# Shaping a minibinder for a PilZ domain

A loop tyrosine, next in sequence to an arginine, marks this site on a PilZ domain-containing protein from Actinoplanes. Together they offer an aromatic ring and a positive charge, on a surface that also includes several strands, hydrophobic loop residues and part of a helix.

Target sequence: MADEARLQISEFTHLSYGSLTCTVRCLAGVVRVGDRVRLRSAASGSMAGGLTVSQIWRYGDVPFIDLGMTARVTVTSAPAIEVAAIKRAAEGTPAGQWHRLGFQLVADPGAL

Starting binder, 80 residues: EDVFERAIRIARRVDPSLRLVIAKRYNIPEFPNGAAAVLRSGELSLELAYNERFGLKVYYFNPDERELAERVVRRLEREL

This is the structural model for those sequences.
């Protein structure tokens, strides 16, 4: 029995084809640097898979976060991230309201 | 009562509707004698994080929580 890792996203502070940085709160499980995650949204479902957590930042670099913790998380991807799909999922929503769109990073157990 | 527990009590005096919904302690080299708490009022929530290395921090998650977080920080600065 293990809780699936889930991070709620309040905003993206960097969006690029190779990486995403976002402000998150851990809703379940534990996320460690090196973990594989996928991006999903309430409206669009899975939007990007096979992402690797490369950095977790609180007062400095930390090796993990778990339930209740807030952090800035960077994930990287070797395949290009479809940034336009993320922007389409948020179309019509001001950046200050993106926390309401249900973007999450979730564990990606089948990616490897 | 340690600094972390006192911080929770002070935050709840700022807004009595804040409820403690998560509290955890951990002791690892990166976060010695560490603790984290989540306090929630309706849809607003704050995290109070403590460890001996970095002290006490208040985190908010979204922009709607900023004013509450700032009120809590000001009170903590006065009382801790």
């Amino acid at each position: 029995m293990a809780d699936e890792a889930r991070l709620q996203i309040s905003e993206f502070t960097h969006l690029s084809y190779g990486s995403l940085t976002c402000t998150v709160r851990c809703l379940a499980g534990v996320v460690r640097v090196g973990d594989r995650v996928r991006l999903r949204s309430a409206a669009s479902g899975s939007m990007a898979g096979g992402l690797t957590v490369s950095q977790i930042w609180r007062y400095g670099d930390v090796p993990f976060i778990d339930l209740g913790m807030t952090a800035r998380v960077t994930v990287t991807s070797a395949p290009a991230i479809e940034v336009a799909a993320i922007k389409r999922a948020a179309e019509g929503t001001p950046a200050g309201q993106w926390h309401r769109l249900g973007f999450q990073l979730v564990a990606d157990p089948g990616a490897l | 009562e340690d600094v972390f527990e006192r911080a929770i009590r002070i935050a709840r005096r700022v807004d009595p509707s804040l409820r403690l919904v998560i509290a955890k302690r951990y002791n690892i080299p990166e976060f010695p004698n560490g603790a984290a708490a989540v306090l929630r009022s309706g849809e607003l929530s704050l995290e109070l994080a403590y460890n001996e290395r970095f002290g006490l921090k208040v985190y908010y998650f979204n922009p709607d929580e900023r004013e509450l977080a700032e009120r809590v920080v000001r009170r903590l600065e006065r009382e801790l």

Every structure and outcome here reflects a prediction model's reading of the interface, not a laboratory measurement.

The binder meets the target with four strands, their adjoining loops and its second helix. Each mutant is made from the baseline, the best design so far, and compared with it. Mutations always refer to the binder, and target residues are labelled as such.

## 1. I28A and F61D

This mutant ranks far lower than the start, which remains the baseline. Originally, I28 on strand 1 rests against target F64, while loop residue F61 covers target Q8 to S10 and T23 to R25. The mutant cannot be placed reliably. Either shrinking I28 or putting a charge at 61 could be responsible.

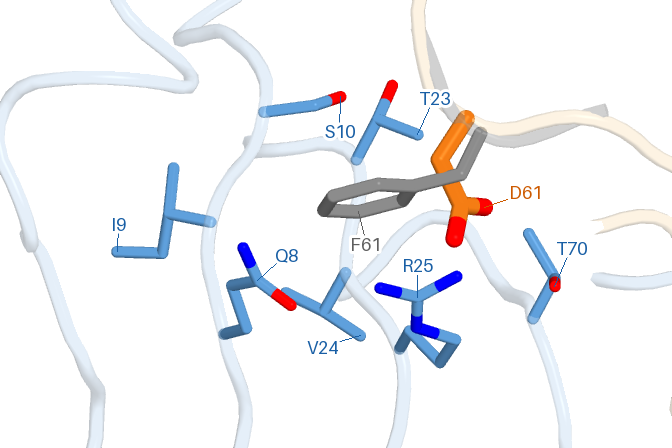
F61D laid onto the starting pose, with the old side chain gray, the new one orange, and target residues including Q8, S10 and R25 blue. Here and below, any dashes link polar atoms that lie close in one sampled model; the text follows the consensus of the predictions, so the two can differ.

## 2. E47S

E47S is predicted to bind far worse and is dropped. From strand 3, E47 forms a salt bridge with target R58, lies against target M69 and hydrogen bonds to the backbone and side chain of target T70. Serine is neutral and probably too short to maintain this network, and no dependable pose emerges.

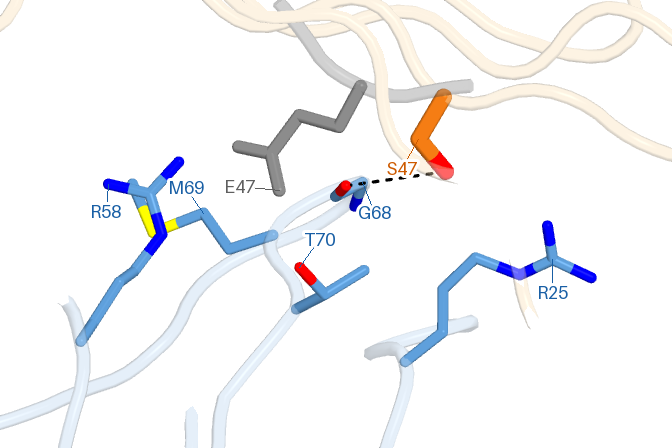
E47S beside target R58, M69 and T70.

## 3. A36S

With A36S, the design ranks higher and becomes the baseline. The alanine on strand 2 has no steady target contact, and serine only grazes target M69. Elsewhere, binder F31 gains contact with target P63, and binder N51 hydrogen bonds and packs with target Y59, while the binder's own Y59 stops packing on that residue. The benefit may be indirect.

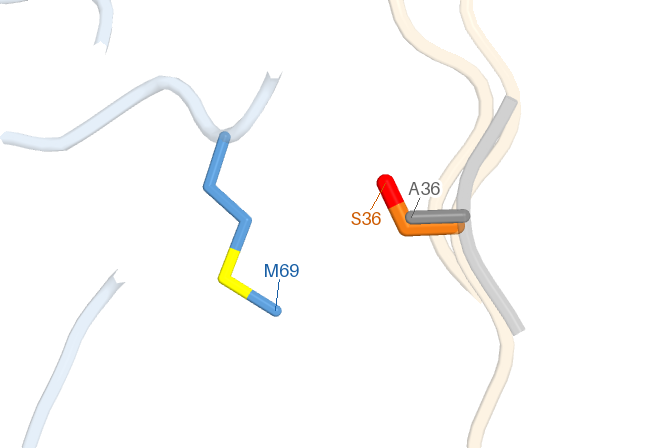
A36S beside target M69.

## 4. E30R and F61R

By the model, this pair is far less likely to bind, so neither mutation stays. Binder E30 normally touches target P63, and binder F61 lies against target R25 and its neighbours. An arginine at 61 might repel target R25, but the mutant's placement is uncertain and the two effects cannot be separated.

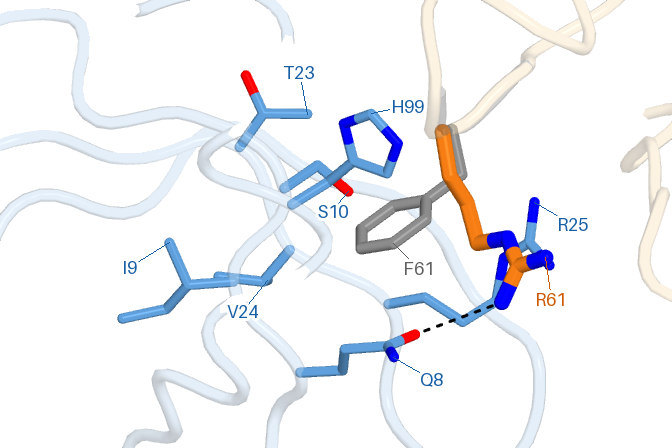
F61R near target S10, R25 and H99.

## 5. F31G and F54M

Together these rank about level with the baseline, which is retained. Glycine gives up the binder loop's packing against target Y59, V62, P63 and F64, while methionine on strand 4 still meets target Y59. Binder Y26 takes over from I28 against target F64, a rearrangement that may offset the missing ring.

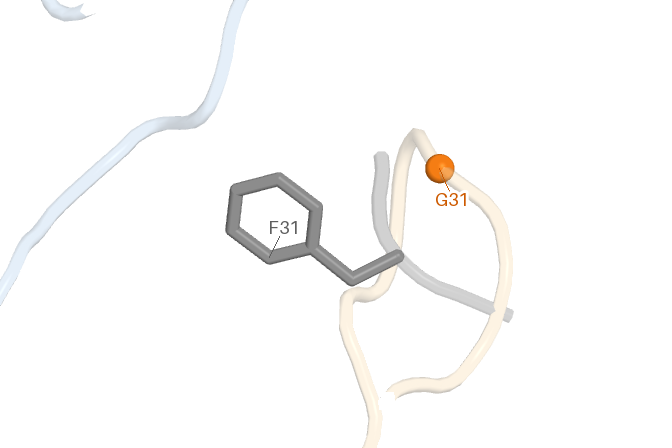
F31G with the old binder laid onto the new pose, and no target residue near enough to draw.

## 6. E47L, K57N and Y60W

The triple mutant is far inferior by the score and is discarded. Leucine cannot reproduce the polar bonds of E47 to target R58 and T70, a likely reason the model finds no settled pose. Changing K57, which leans on target Y59, or enlarging Y60, which brushes target T70, may also contribute.

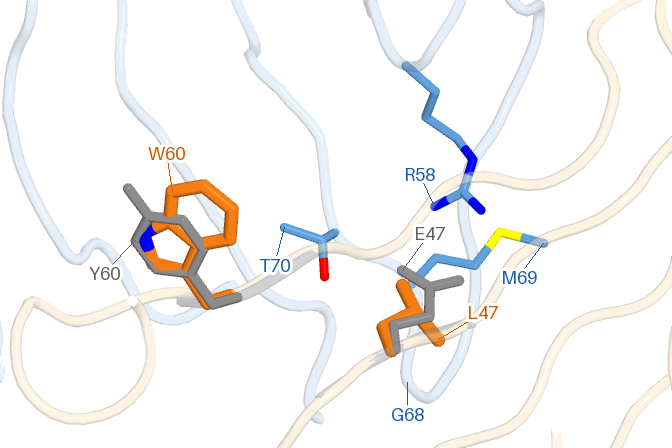
E47L and Y60W laid onto the baseline pose near target R58, M69 and T70.

## 7. K24M

K24M is predicted to weaken binding, so lysine stays. On strand 1, it pairs with target D66 and donates a hydrogen bond to the backbone of target L67. Methionine has similar length but can do neither, and its pose is uncertain, suggesting that the charged tip matters.

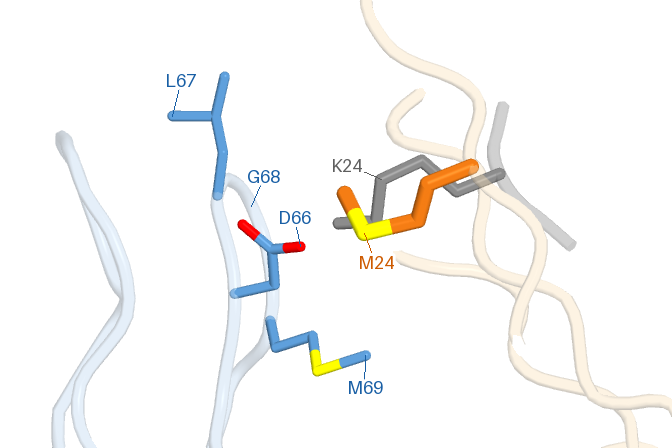
K24M beside target D66 and L67.

## 8. S45A, F54H and Y59F

This combination is predicted to bind better, and all three mutations carry forward. On strand 3, A45 hydrogen bonds to target R25 through backbone, needing no hydroxyl. On strand 4, H54 still meets target Y59. Binder F59 loses the tyrosine's hydrogen bonds to the backbone of target R58 and Y59, but packs against both and against target T70. Binder D64 also gains a hydrogen bond to target H99. No single mutation can take the credit.

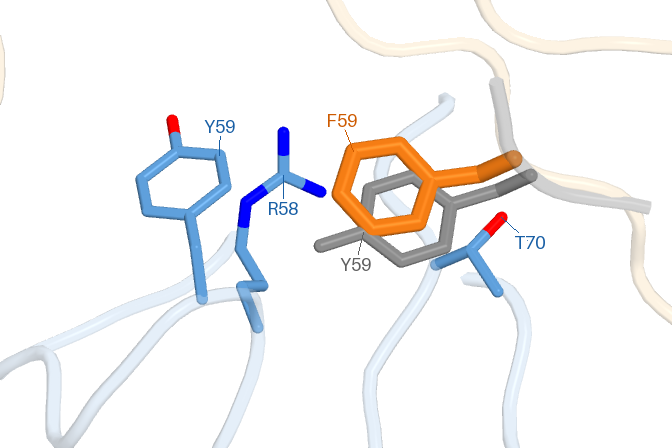
Binder Y59F beside target R58, Y59 and T70.

## 9. F31R

The F31R mutant ranks lower and is set aside. Arginine keeps contact with target Y59 and hydrogen bonds to the backbone of target D61, but leaves target V62 and F64. Binder I28 and E30 lose packing too. The new polar bond apparently does not repay the disturbance to this hydrophobic patch.

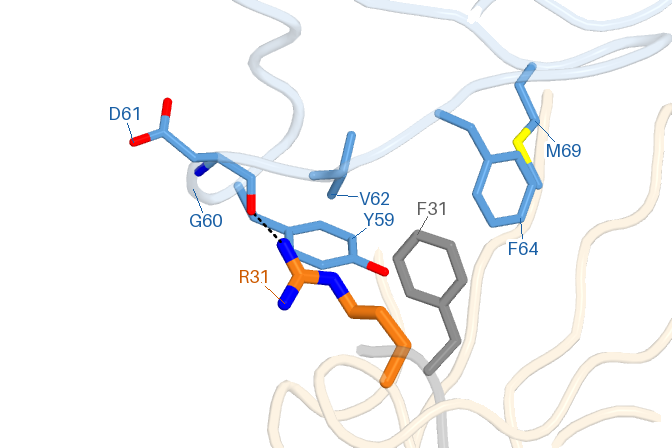
F31R among target Y59, D61, V62 and F64.

## 10. F59N, F61Y and N62Q

Predicted binding is far worse with these three, and the baseline stands. Asparagine removes the binder ring that lies against target R58, Y59 and T70. Tyrosine adds a hydroxyl to the ring near target S10, and glutamine lengthens a side chain touching target H99. Without a trustworthy pose, the cause remains unresolved.

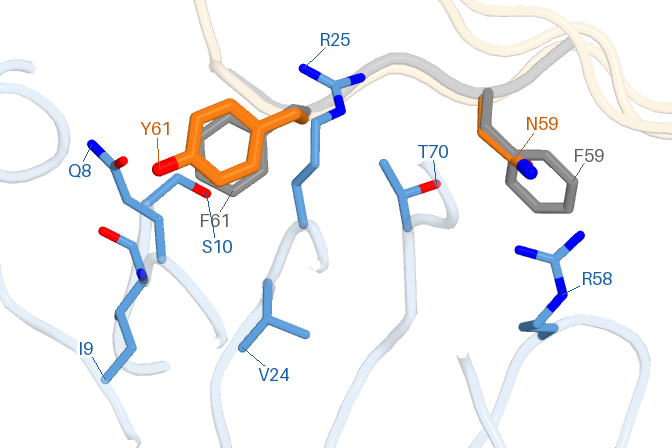
F61Y and F59N near target S10, R25, R58 and T70.

## 11. E47Y

E47Y makes binding far less likely, by the model, and is rejected. Tyrosine can hydrogen bond, but it offers target R58 no negative charge, and its ring may crowd target M69 and T70. The binder no longer takes a clear position.

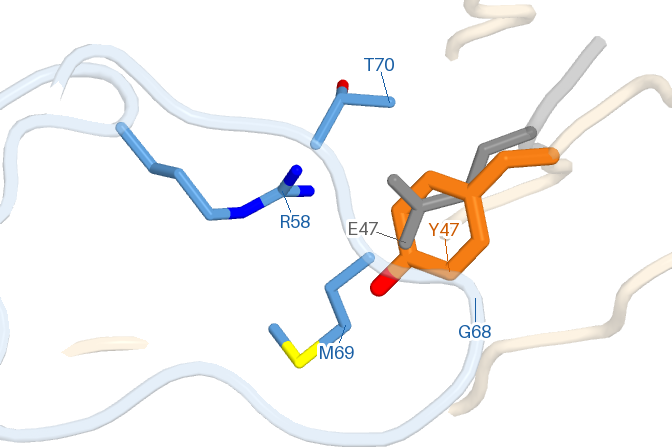
E47Y beside target R58, M69 and T70.

## 12. F31M and V38L

This pair is superior by the score and enters the baseline. Flexible M31 keeps the contacts with target Y59, V62 and F64 and also reaches target M69. On strand 2, L38 covers target G68 as valine did, and binder Y26 gains packing with target F64 and a hydrogen bond to target D66. A closer fit seems plausible, though either mutation could produce it.

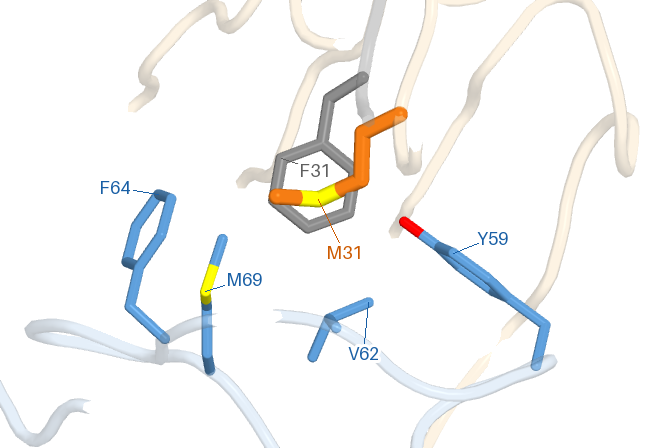
F31M among target Y59, V62, F64 and M69.

## 13. E30W, N62D and E65M

The mutant ranks far lower and is not kept. Methionine removes the salt bridge between E65, on helix 2, and target R25. Tryptophan adds bulk beside target V62 and P63, and aspartate adds charge beside target H99. Any of these could matter, and the modelled complex is too uncertain to say which.

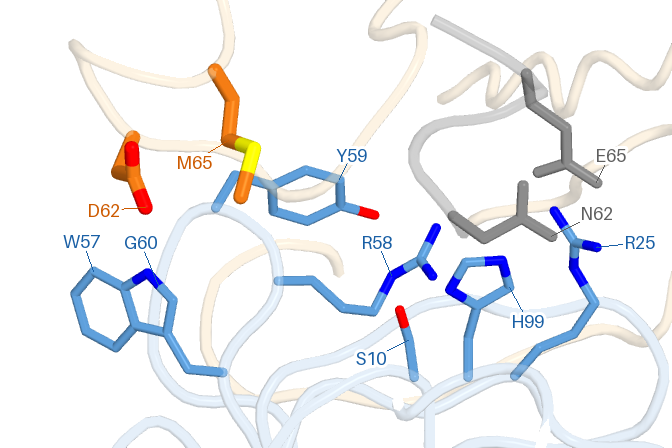
E65M and N62D laid onto the baseline pose, with target residues including R25, R58 and H99.

## 14. I22V, L46V and F61N

By the model, this mutant is more likely to bind, and it becomes the baseline. V22 still rests on target L67, and V46, like the leucine, only skims target R25. N61 keeps the backbone hydrogen bond to target S10 and packing with target V24 and R25, but leaves target Q8 and I9. Binder K24, N51 and H54 also lose contacts. These changes do not explain the gain, though they show that position 61 can do without a ring.

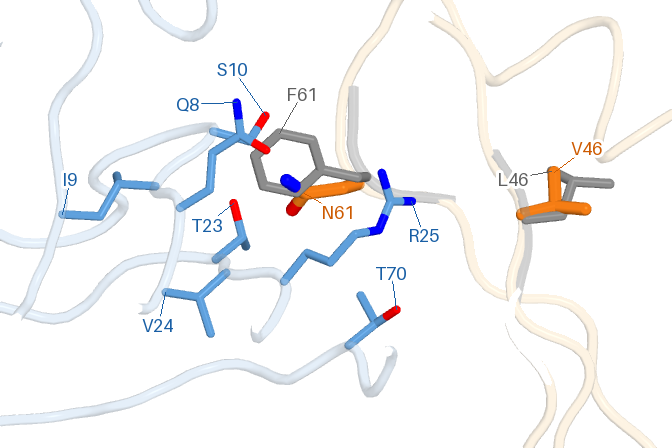
F61N and L46V near target S10, V24 and R25.

## 15. E30R

On its own, E30R is predicted to bind worse, so glutamate remains. Arginine exchanges packing against target V62 and P63 for a hydrogen bond to the backbone of target D61. As with F31R, that appears to be a poor trade.

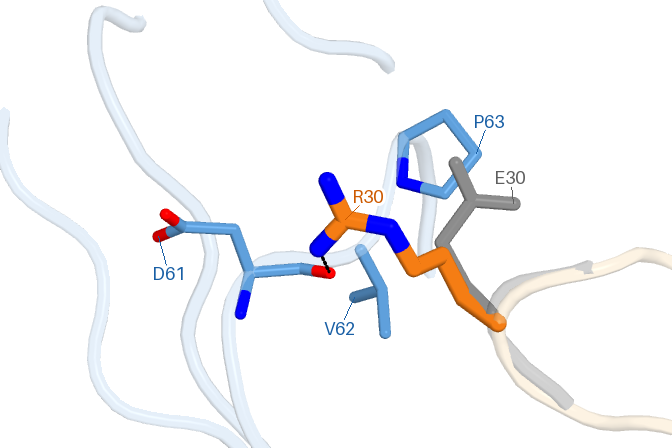
E30R beside target D61, V62 and P63.

## 16. P63H

P63H leaves the ranking essentially unchanged and is not adopted. The proline at the start of helix 2 sits against target H99, whereas histidine makes only glancing contact with target G96. Binder N61 gains a hydrogen bond to target S10 but leaves target V24, so gains and losses may balance.

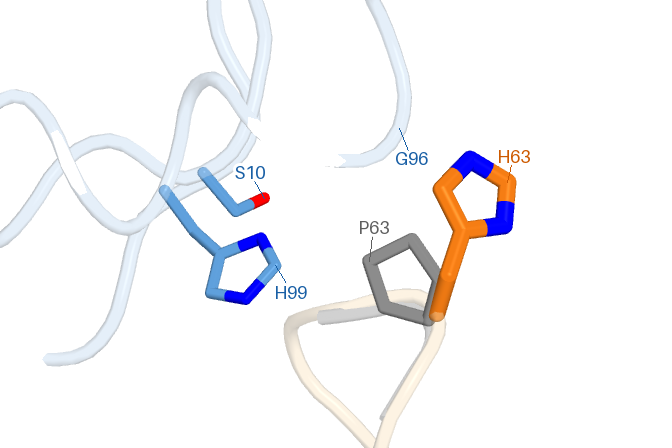
Binder P63H near target S10, G96 and H99.

## 17. E30Q, E47Y and N51L

These mutations are predicted to weaken binding greatly, and none is retained. No convincing pose remains. Losing the bonds from E47 to target R58 and T70 is the likeliest cause, given mutant 11. The effects of Q30, by target V62 and P63, and L51, by target Y59, cannot be isolated.

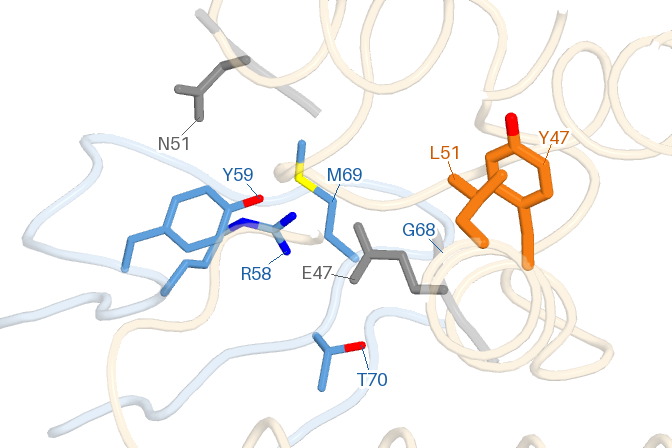
E47Y and N51L laid onto the baseline pose near target R58, Y59 and T70.

## 18. E47S

On this baseline, E47S is inferior by the score, and glutamate stays. Serine hydrogen bonds to the backbone of target G68 but loses target R58, M69 and T70. The penalty is smaller than in mutant 2, perhaps because the rest of the interface now holds the pose.

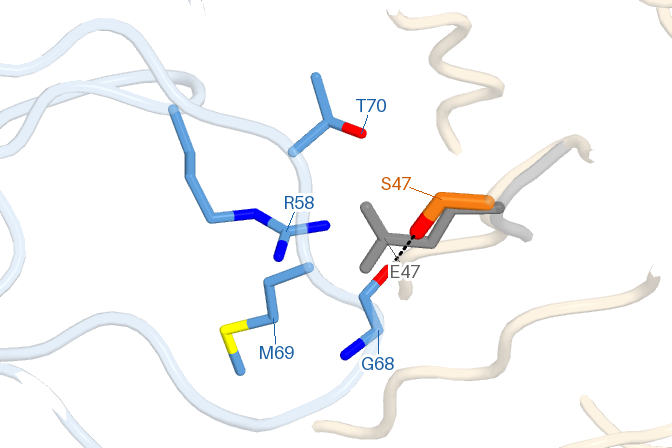
E47S beside target R58, G68, M69 and T70.

## What this target wants

The best design is mutant 14, which ranks far higher than the start. It carries I22V, F31M, A36S, V38L, S45A, L46V, F54H, Y59F and F61N.

Final sequence: EDVFERAIRIARRVDPSLRLVVAKRYNIPEMPNGASALLRSGELAVELAYNERHGLKVFYNNPDERELAERVVRRLEREL

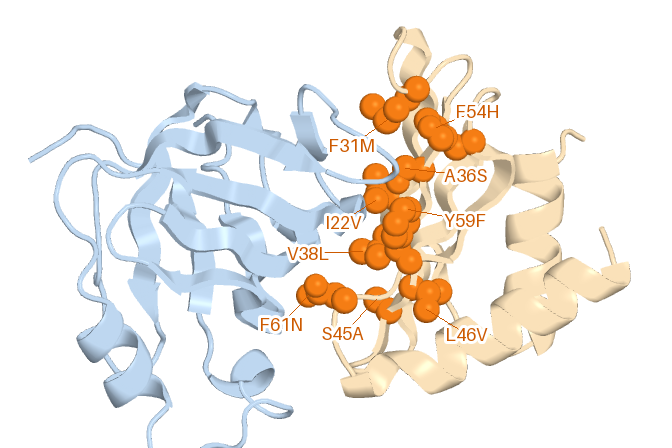
The final complex, with the target pale blue, the binder pale orange and the side chains that differ from the start as orange spheres.

Above all, the predictions favor glutamate at binder position 47, pairing with target R58 and hydrogen bonding to target T70. They also favor lysine at 24, opposite target D66. Binder D64 and E65 add salt bridges to target R100 and R25, although neither is tested alone.

Around these charges, the favored design uses hydrophobic and aromatic packing: binder Y26 and M31 against target F64 and M69, binder L38 over target G68, and binder H54 and F59 against target Y59. Serine is preferred to alanine at 36. At 61, phenylalanine and asparagine both support the backbone hydrogen bond to target S10.

The predictions argue against replacing binder E47, removing the charge of K24, or placing arginine at 30 or 31. Aspartate, arginine and tyrosine at 61 also deserve caution, though each appears only alongside other mutations.